Mutating a minibinder against a gammaproteobacterial thioesterase domain-containing protein

Target sequence: MDKHNQDQLLLDWQERVGAARQEQDPQSLLDMIPYSAFIGAQAKVDDQRLLYWLDKRASNIGNPSLPAIHGGVIGGFLELAAAIEIIYSLNVTDMPKVVDFSLDYLRPGRYKTIYASCEVMRQGRKLVNVSATAWQDDEQTPIATARCHFLI

Starting binder, 70 residues: SRLKKLVEIAKKLLKKSDPDPDPDPGHVRIRIVFDGDDVSVSVSADSPNSKTRKLILLLFILFGFYFFNN

Folding the sequences together gives this model.
């Protein structure tokens, strides 16, 4: 295999961000982030919004007695979802940088699928406020919520 | 690369994670603020002792994977 051809097949992260939006494929954004693969985060377009989820995965268990998913995984999942929301929904091609991150753990995440959705609460020139909600059985009874400010 | 090493370290840490004896610390509130080179973390919980600190440490490790690569 020609070394030159292999080097030219590598895509820049920013170019793949543009392609993900064009193809309506937020999963391809997650696939570029190793943390996403580490926890098993997934995303799709669902009724003109992004839906994020974590399928159950033994390596994410924090309390094997319940069992319950580790709170740190849930927190990282919400931060990841909020960042992807900004990139995809607002056509921001650089990785947003968190300024602050407020997180409420309301109830344990049981060992089953966790869903999340995000809402951009305010978009300024450089600062974006995103709300993220995680749930399992009922979106109106979340297991965790996050409120984030990002620089773009 | 550094990213692959960080992922491997995080996998080991998550596999070794033992649950706290109290599996439900009540409502836990965490705020993380980034100010230049400084990071401020505020945590409160209905049960305020050591379990919350283990959660904070793991959050920092997981955020570290995310932000050190950017």
């Amino acid at each position: 295999m020609d070394k030159h051809n292999q080097d030219q097949l590598l895509l820049d992260w920013q170019e793949r961000v543009g392609a993900a939006r064009q193809e309506q494929d937020p999963q391809s954004l997650l696939d570029m982030i190793p943390y996403s693969a580490f926890i098993g985060a997934q995303a799709k377009v669902d009724d003109q919004r992004l839906l994020y989820w974590l399928d159950k995965r033994a390596s994410n268990i924090g309390n094997p007695s319940l069992p319950a998913i580790h709170g740190g995984v849930i927190g990282g999942f919400l931060e990841l979802a909020a960042a992807i929301e900004i990139i995809y929904s607002l056509n921001v091609t650089d990785m947003p940088k968190v300024v602050d991150f407020s997180l409420d753990y309301l109830r344990p995440g049981r060992y089953k699928t966790i869903y999340a959705s995000c809402e951009v609460m305010r978009q300024g020139r450089k600062l974006v406020n995103v709300s993220a909600t995680a749930w399992q059985d009922d979106e109106q009874t979340p297991i965790a919520t996050a409120r984030c400010h990002f620089l773009i | 690369s550094r990213l692959k090493k960080l992922v491997e370290i995080a996998k080991k840490l998550l596999k070794k994670s033992d649950p706290d004896p109290d599996p439900d610390p009540g409502h836990v509130r965490i705020r993380i603020v980034f100010d230049g080179d400084d990071v401020s973390v505020s945590v409160s919980a209905d049960s305020p002792n050591s379990k919350t600190r283990k959660l904070i440490l793991l959050l920092f490790i997981l955020f570290g994977f995310y932000f050190f690569n950017n």

The site on this thioesterase domain-containing protein combined a strand, V98 to Y105, with a helical surface bearing G71, G72, G75, G76, E79, L80 and A83. Helical Y35 and loop residues I33, H70, M95, P96 and L106 completed it. The starting binder had no reliable modelled pose. All structures and outcomes here were computed, and none was checked by experiment.

The first variant changed P to L at position 19, in a loop, and L to F at position 58, in the second helix. Neither original residue had assignable contacts. The pair was predicted to be tolerated, with no real gain. The pose remained uncertain, and the starting design stayed the running best.

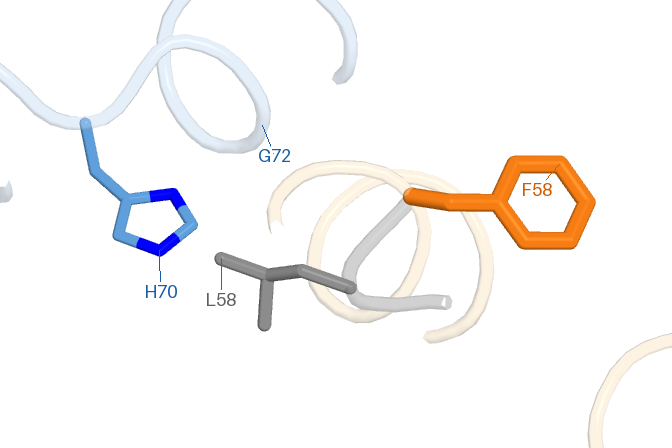
L to F at position 58 near target H70 and G72, with the old side chain gray, the new one orange and target residues blue. These views use one predicted model apiece and draw its polar contacts as dashes; the description keeps to bonds found in a majority of the models.

Next came K to E at position 4, in the first helix, and L to E at position 59, in the second, again with no known prior contacts. This variant was predicted to be advantageous and became the running best. A credible pose emerged, with E59 hydrogen-bonded to and resting against target H70, while E4 made no consistent contact. That polar pairing may have helped locate the helix, though neither mutation was tested alone.

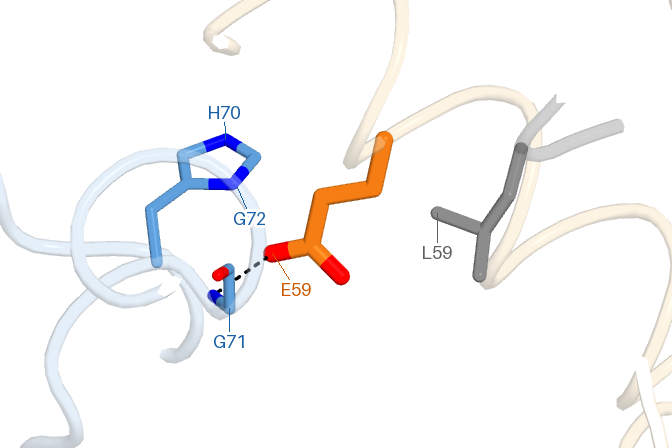
L to E at position 59 near target H70, G71 and G72, with the old binder laid onto the new pose.

R to S at position 29 accompanied F to V at position 60. R29, in the first strand, had leaned on target D104, and helical F60 on target G75, F101 and L103. The combination was predicted to be damaging and was dropped. The binder could no longer be placed reliably, perhaps because valine was too short to cover the surface under the ring.

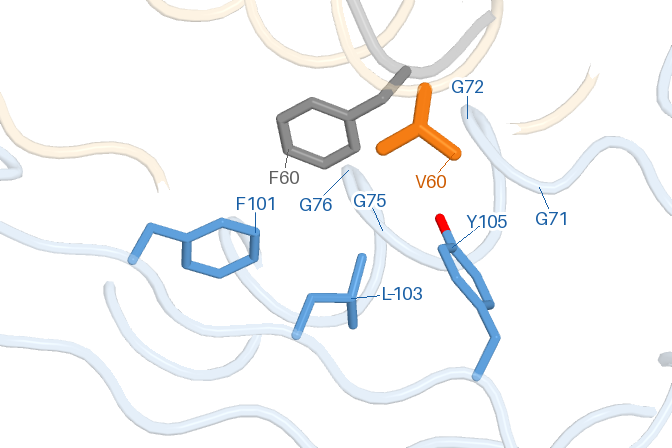
F to V at position 60, with target residues including G75, F101 and L103.

Another variant reverted E to K at position 4, which lacked steady contacts, and changed E to I at position 59, the partner of target H70. Predicted to be damaging, it left both glutamates in the running best. Its pose was unresolved; possibly the loss of side-chain hydrogen bonding, or isoleucine's branching close to the helix backbone, contributed.

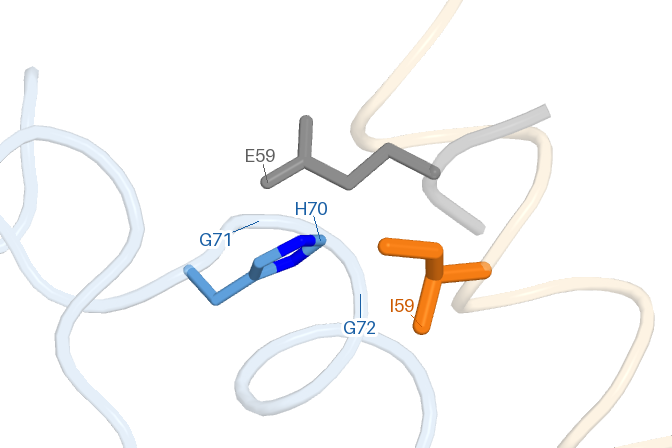
E to I at position 59 beside target H70, G71 and G72.

F to W at position 63 was paired with F to R at position 65. Helical F63 had contacted target F38, H70, G72 and V73 and made a backbone hydrogen bond to target Y35; loop residue F65 had touched target E79. The prediction was that the pair would be damaging, and it was discarded. No dependable pose remained. Tryptophan may have crowded the site, or arginine may have substituted poorly for a ring.

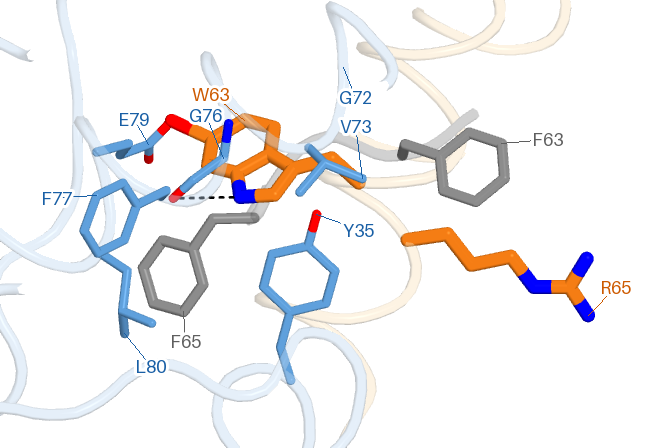
F to W at position 63 and F to R at position 65, with target residues including Y35, V73 and E79.

R to I at position 31 replaced a strand residue salt-bridged to target D100, while E to Q at position 59 altered the partner of target H70. Together they were predicted to be damaging and were not kept. I31 lay against target S102, and Q59 touched target H70 without a hydrogen bond. Losing either polar interaction could have been responsible.

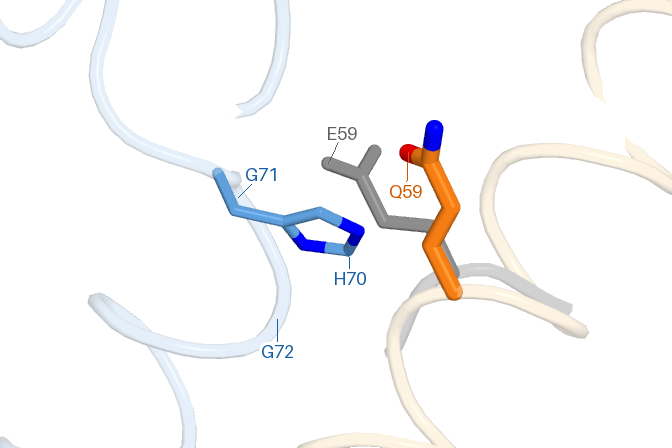
E to Q at position 59 near target H70, G71 and G72.

The following variant carried R to W at position 2 and H to W at position 27. Helical R2 had contacted target K97 and hydrogen-bonded to the target V98 backbone. Loop residue H27 had hydrogen-bonded to target D104 and touched target L106. This was predicted to be severely damaging and was rejected. The pose became uncertain, plausibly because bulky rings could not reproduce those polar contacts.

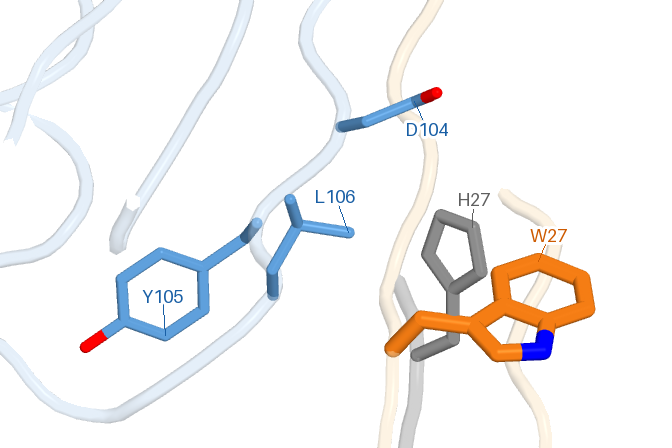
H to W at position 27 with target D104, Y105 and L106.

Within the first strand, I to M at position 30 joined F to L at position 34. I30 had touched target L103 and Y105, and F34 target V98 and V99. These mutations were predicted to be damaging and were left behind. Backbone hydrogen bonds to target L103 and V99 survived, but M30 lost its packing against target Y105, and L34 against target V99. Side-chain shape apparently mattered even with the strands still paired.

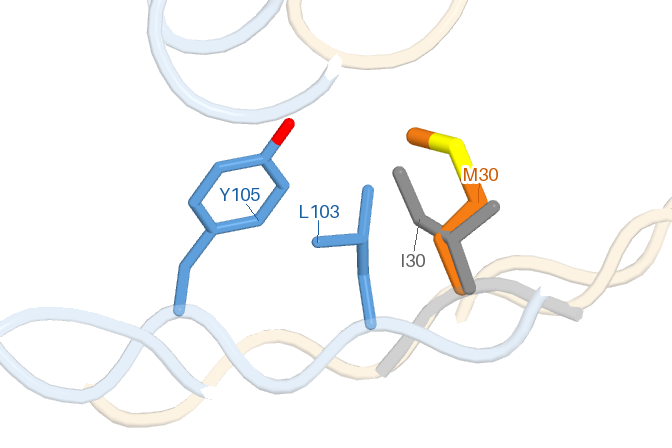
I to M at position 30 beside target L103 and Y105.

H to K at position 27 and F to R at position 65 replaced the residues lying against target D104 and L106, and against target E79, respectively. The running best was retained, as this variant was predicted to be damaging. It had no trustworthy pose, suggesting that positive charges near acidic target residues were not enough to replace the rings.

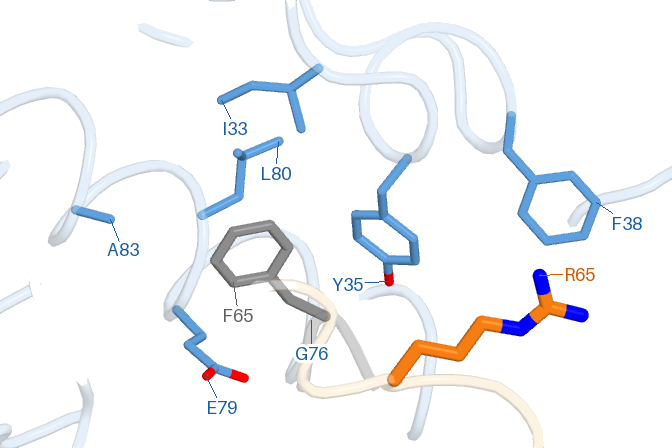
F to R at position 65, laid onto the earlier pose, with target residues including Y35, E79 and L80.

In the terminal loop, F to L at position 65 came with F to E at position 68. F65 had touched target E79, whereas F68 had no regular partner. The change was predicted to be damaging and was set aside. L65 lost steady contact, and E68 sat close to target E79, where like charges probably repelled.

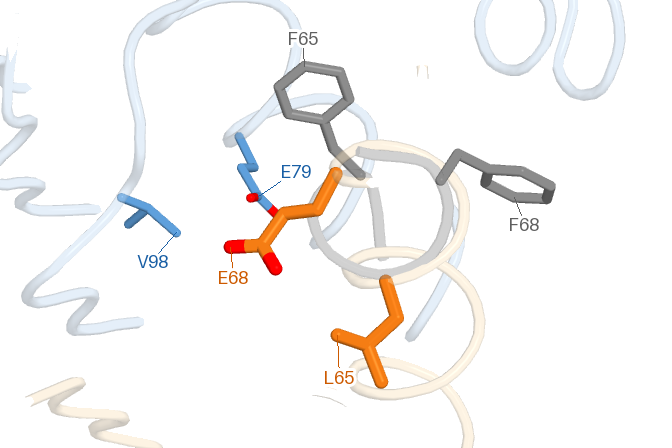
F to E at position 68 and F to L at position 65 near target E79 and V98, with the old binder laid onto the new pose.

R to A at position 53, in the second helix, and Y to G at position 66, in the terminal loop, removed side chains with no consistent target contact. The variant was predicted to be strongly advantageous and became the running best. A53 still had no partner, and G66 only grazed target E79. Binder I56 gained contact with target Y105, while other interactions disappeared, including the hydrogen bond from E59 to target H70. The contacts did not explain so large a gain; glycine may have let the loop settle more easily.

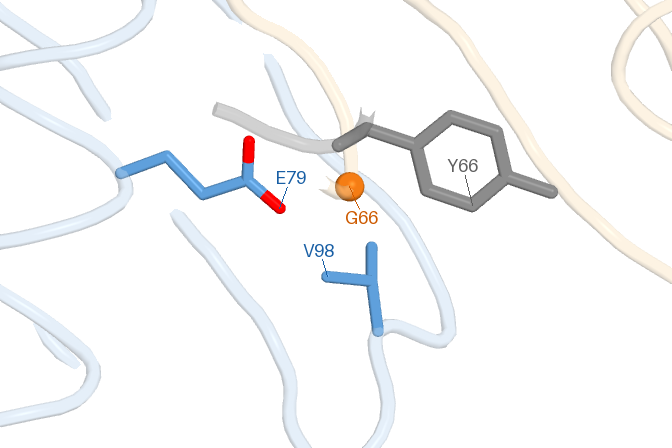
Y to G at position 66 with target E79 and V98.

E to H at position 59 was tried with G to Y at position 64. E59 had rested on target H70, and helical G64 had brushed target Y35, G72, G76 and E79. Predicted to be highly damaging, the pair was abandoned. The pose shifted, neither new residue held a contact, and F63 lost its hydrogen bond to target Y35. There was probably no room for tyrosine where the helix approached so closely.

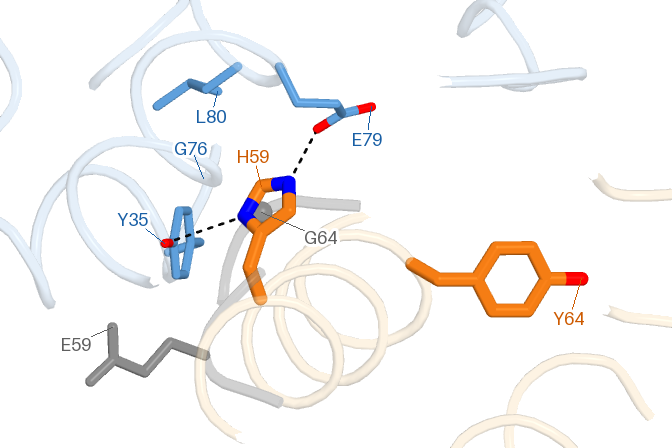
E to H at position 59 and G to Y at position 64 with target Y35, G76, E79 and L80, the old binder laid onto the new pose.

Then came R to V at position 29 and F to R at position 67. R29 had only skimmed target L103 and D104, while loop residue F67 had nestled against target I33, Y35 and L80. The result was predicted to be very damaging, so neither was kept. V29 touched target D104, and R67 retained only target Y35. Lost hydrophobic packing may have outweighed the new hydrogen bonds from E59 to target H70, G71 and G72.

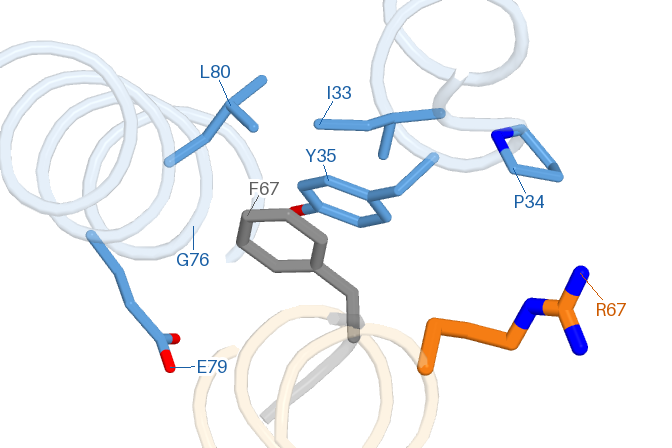
F to R at position 67, with target residues including I33, Y35 and L80.

R to V at position 31 and E to N at position 59 revisited the partners of target D100 and H70. This variant was predicted to be damaging and was not adopted. V31 touched target S102, N59 hydrogen-bonded to target H70, and R29 gained a salt bridge to target D104, while I30 left target Y105. Both replacements of R31 had removed its salt bridge, a plausible shared cause, although position 59 changed each time too.

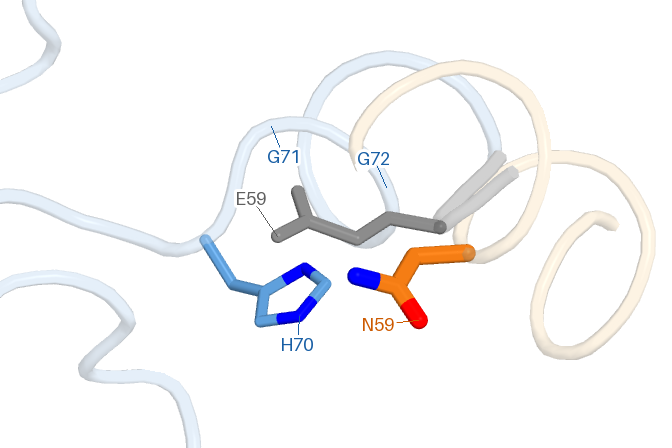
E to N at position 59 near target H70, G71 and G72.

G to W at position 26 was combined with H to D at position 27. In this loop, G26 had lightly touched target Y105, and H27 had engaged target D104 and L106. The mutations were predicted to be strongly damaging and were dropped. No reliable pose was found. Aspartate may have repelled target D104, and tryptophan may have strained the loop.

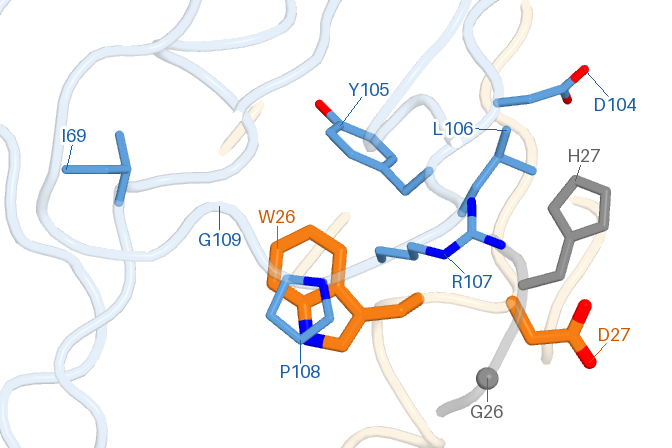
G to W at position 26 and H to D at position 27, with target residues including D104, Y105 and L106.

E to F at position 59 and F to Y at position 60 changed neighbors that had contacted target H70, and target G75, F101 and L103, respectively. They were predicted to be tolerated but about neutral, and the running best stood. F59 spread over target H70, G72 and V73. Y60 covered target G72, G75, G76 and F101 and hydrogen-bonded to target E79, but lost target L103. Gains and losses seemingly balanced, and charge at position 59 appeared dispensable here.

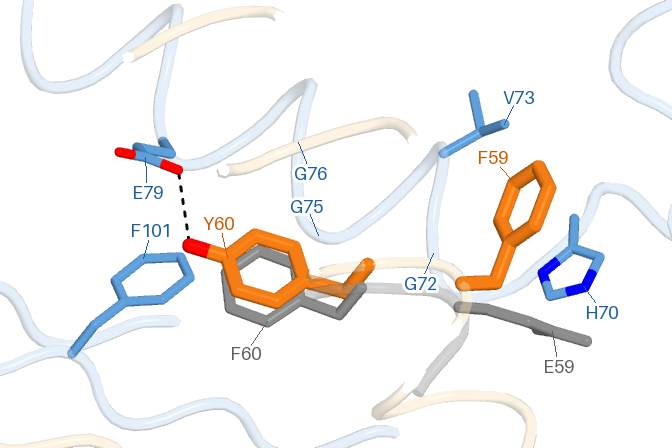
F to Y at position 60 and E to F at position 59, with target residues including H70, E79 and F101.

L to K at position 3, in the first helix, accompanied I to L at position 56, in the second. L3 had no steady contact, and I56 had touched target Y105. This pair was predicted to be advantageous and was carried forward. K3 remained unengaged, while L56 reached target G71 as well as Y105. F65 gained target F101 and F68 gained target Y35, although F67 lost target I33 and L80. Leucine may have seated the helix better, but its effect was not isolated.

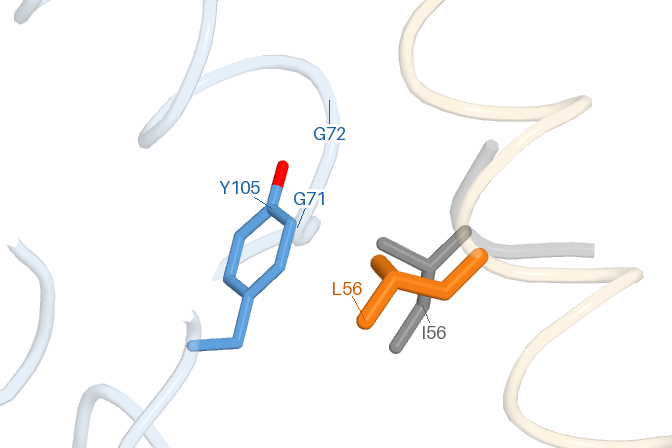
I to L at position 56 with target G71, G72 and Y105.

That variant was the overall best, predicted to be far better than the start, with a confidently modelled interface. It carried the new residues K3, E4, A53, L56, E59 and G66.

Final binder: SRKEKLVEIAKKLLKKSDPDPDPDPGHVRIRIVFDGDDVSVSVSADSPNSKTAKLLLLEFILFGFGFFNN

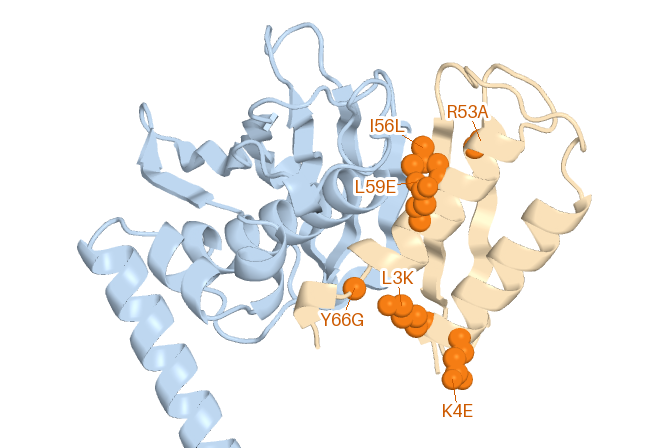
The final complex, with the target pale blue, the binder pale orange and side chains differing from the start as orange spheres.

The predictions favored a binder strand paired with the target's, backbone to backbone, from binder V28, I30, I32 and F34 to target Y105, L103, F101 and V99. They favored keeping the hydrophobic shapes of I30 and F34, histidine at position 27 for target D104, and arginine at position 31 for target D100. On the binder helix, they favored leucine at position 56, aromatic rings at 60 and 63 around the glycine-rich target surface, and glycine at 64. Position 59 could meet target H70 with glutamate or, alongside Y60, phenylalanine. In the preferred terminal loop, G66 made a backbone hydrogen bond to target E79, while F65, F67 and F68 covered a patch including target Y35, L80, M95, V98 and F101.

With the caution that mutations always came in pairs, the predictions argued against bulk at binder positions 26 and 64, tryptophan at 63, a small side chain at 60, replacement of H27 or R31, and charged residues in place of the terminal loop's phenylalanines.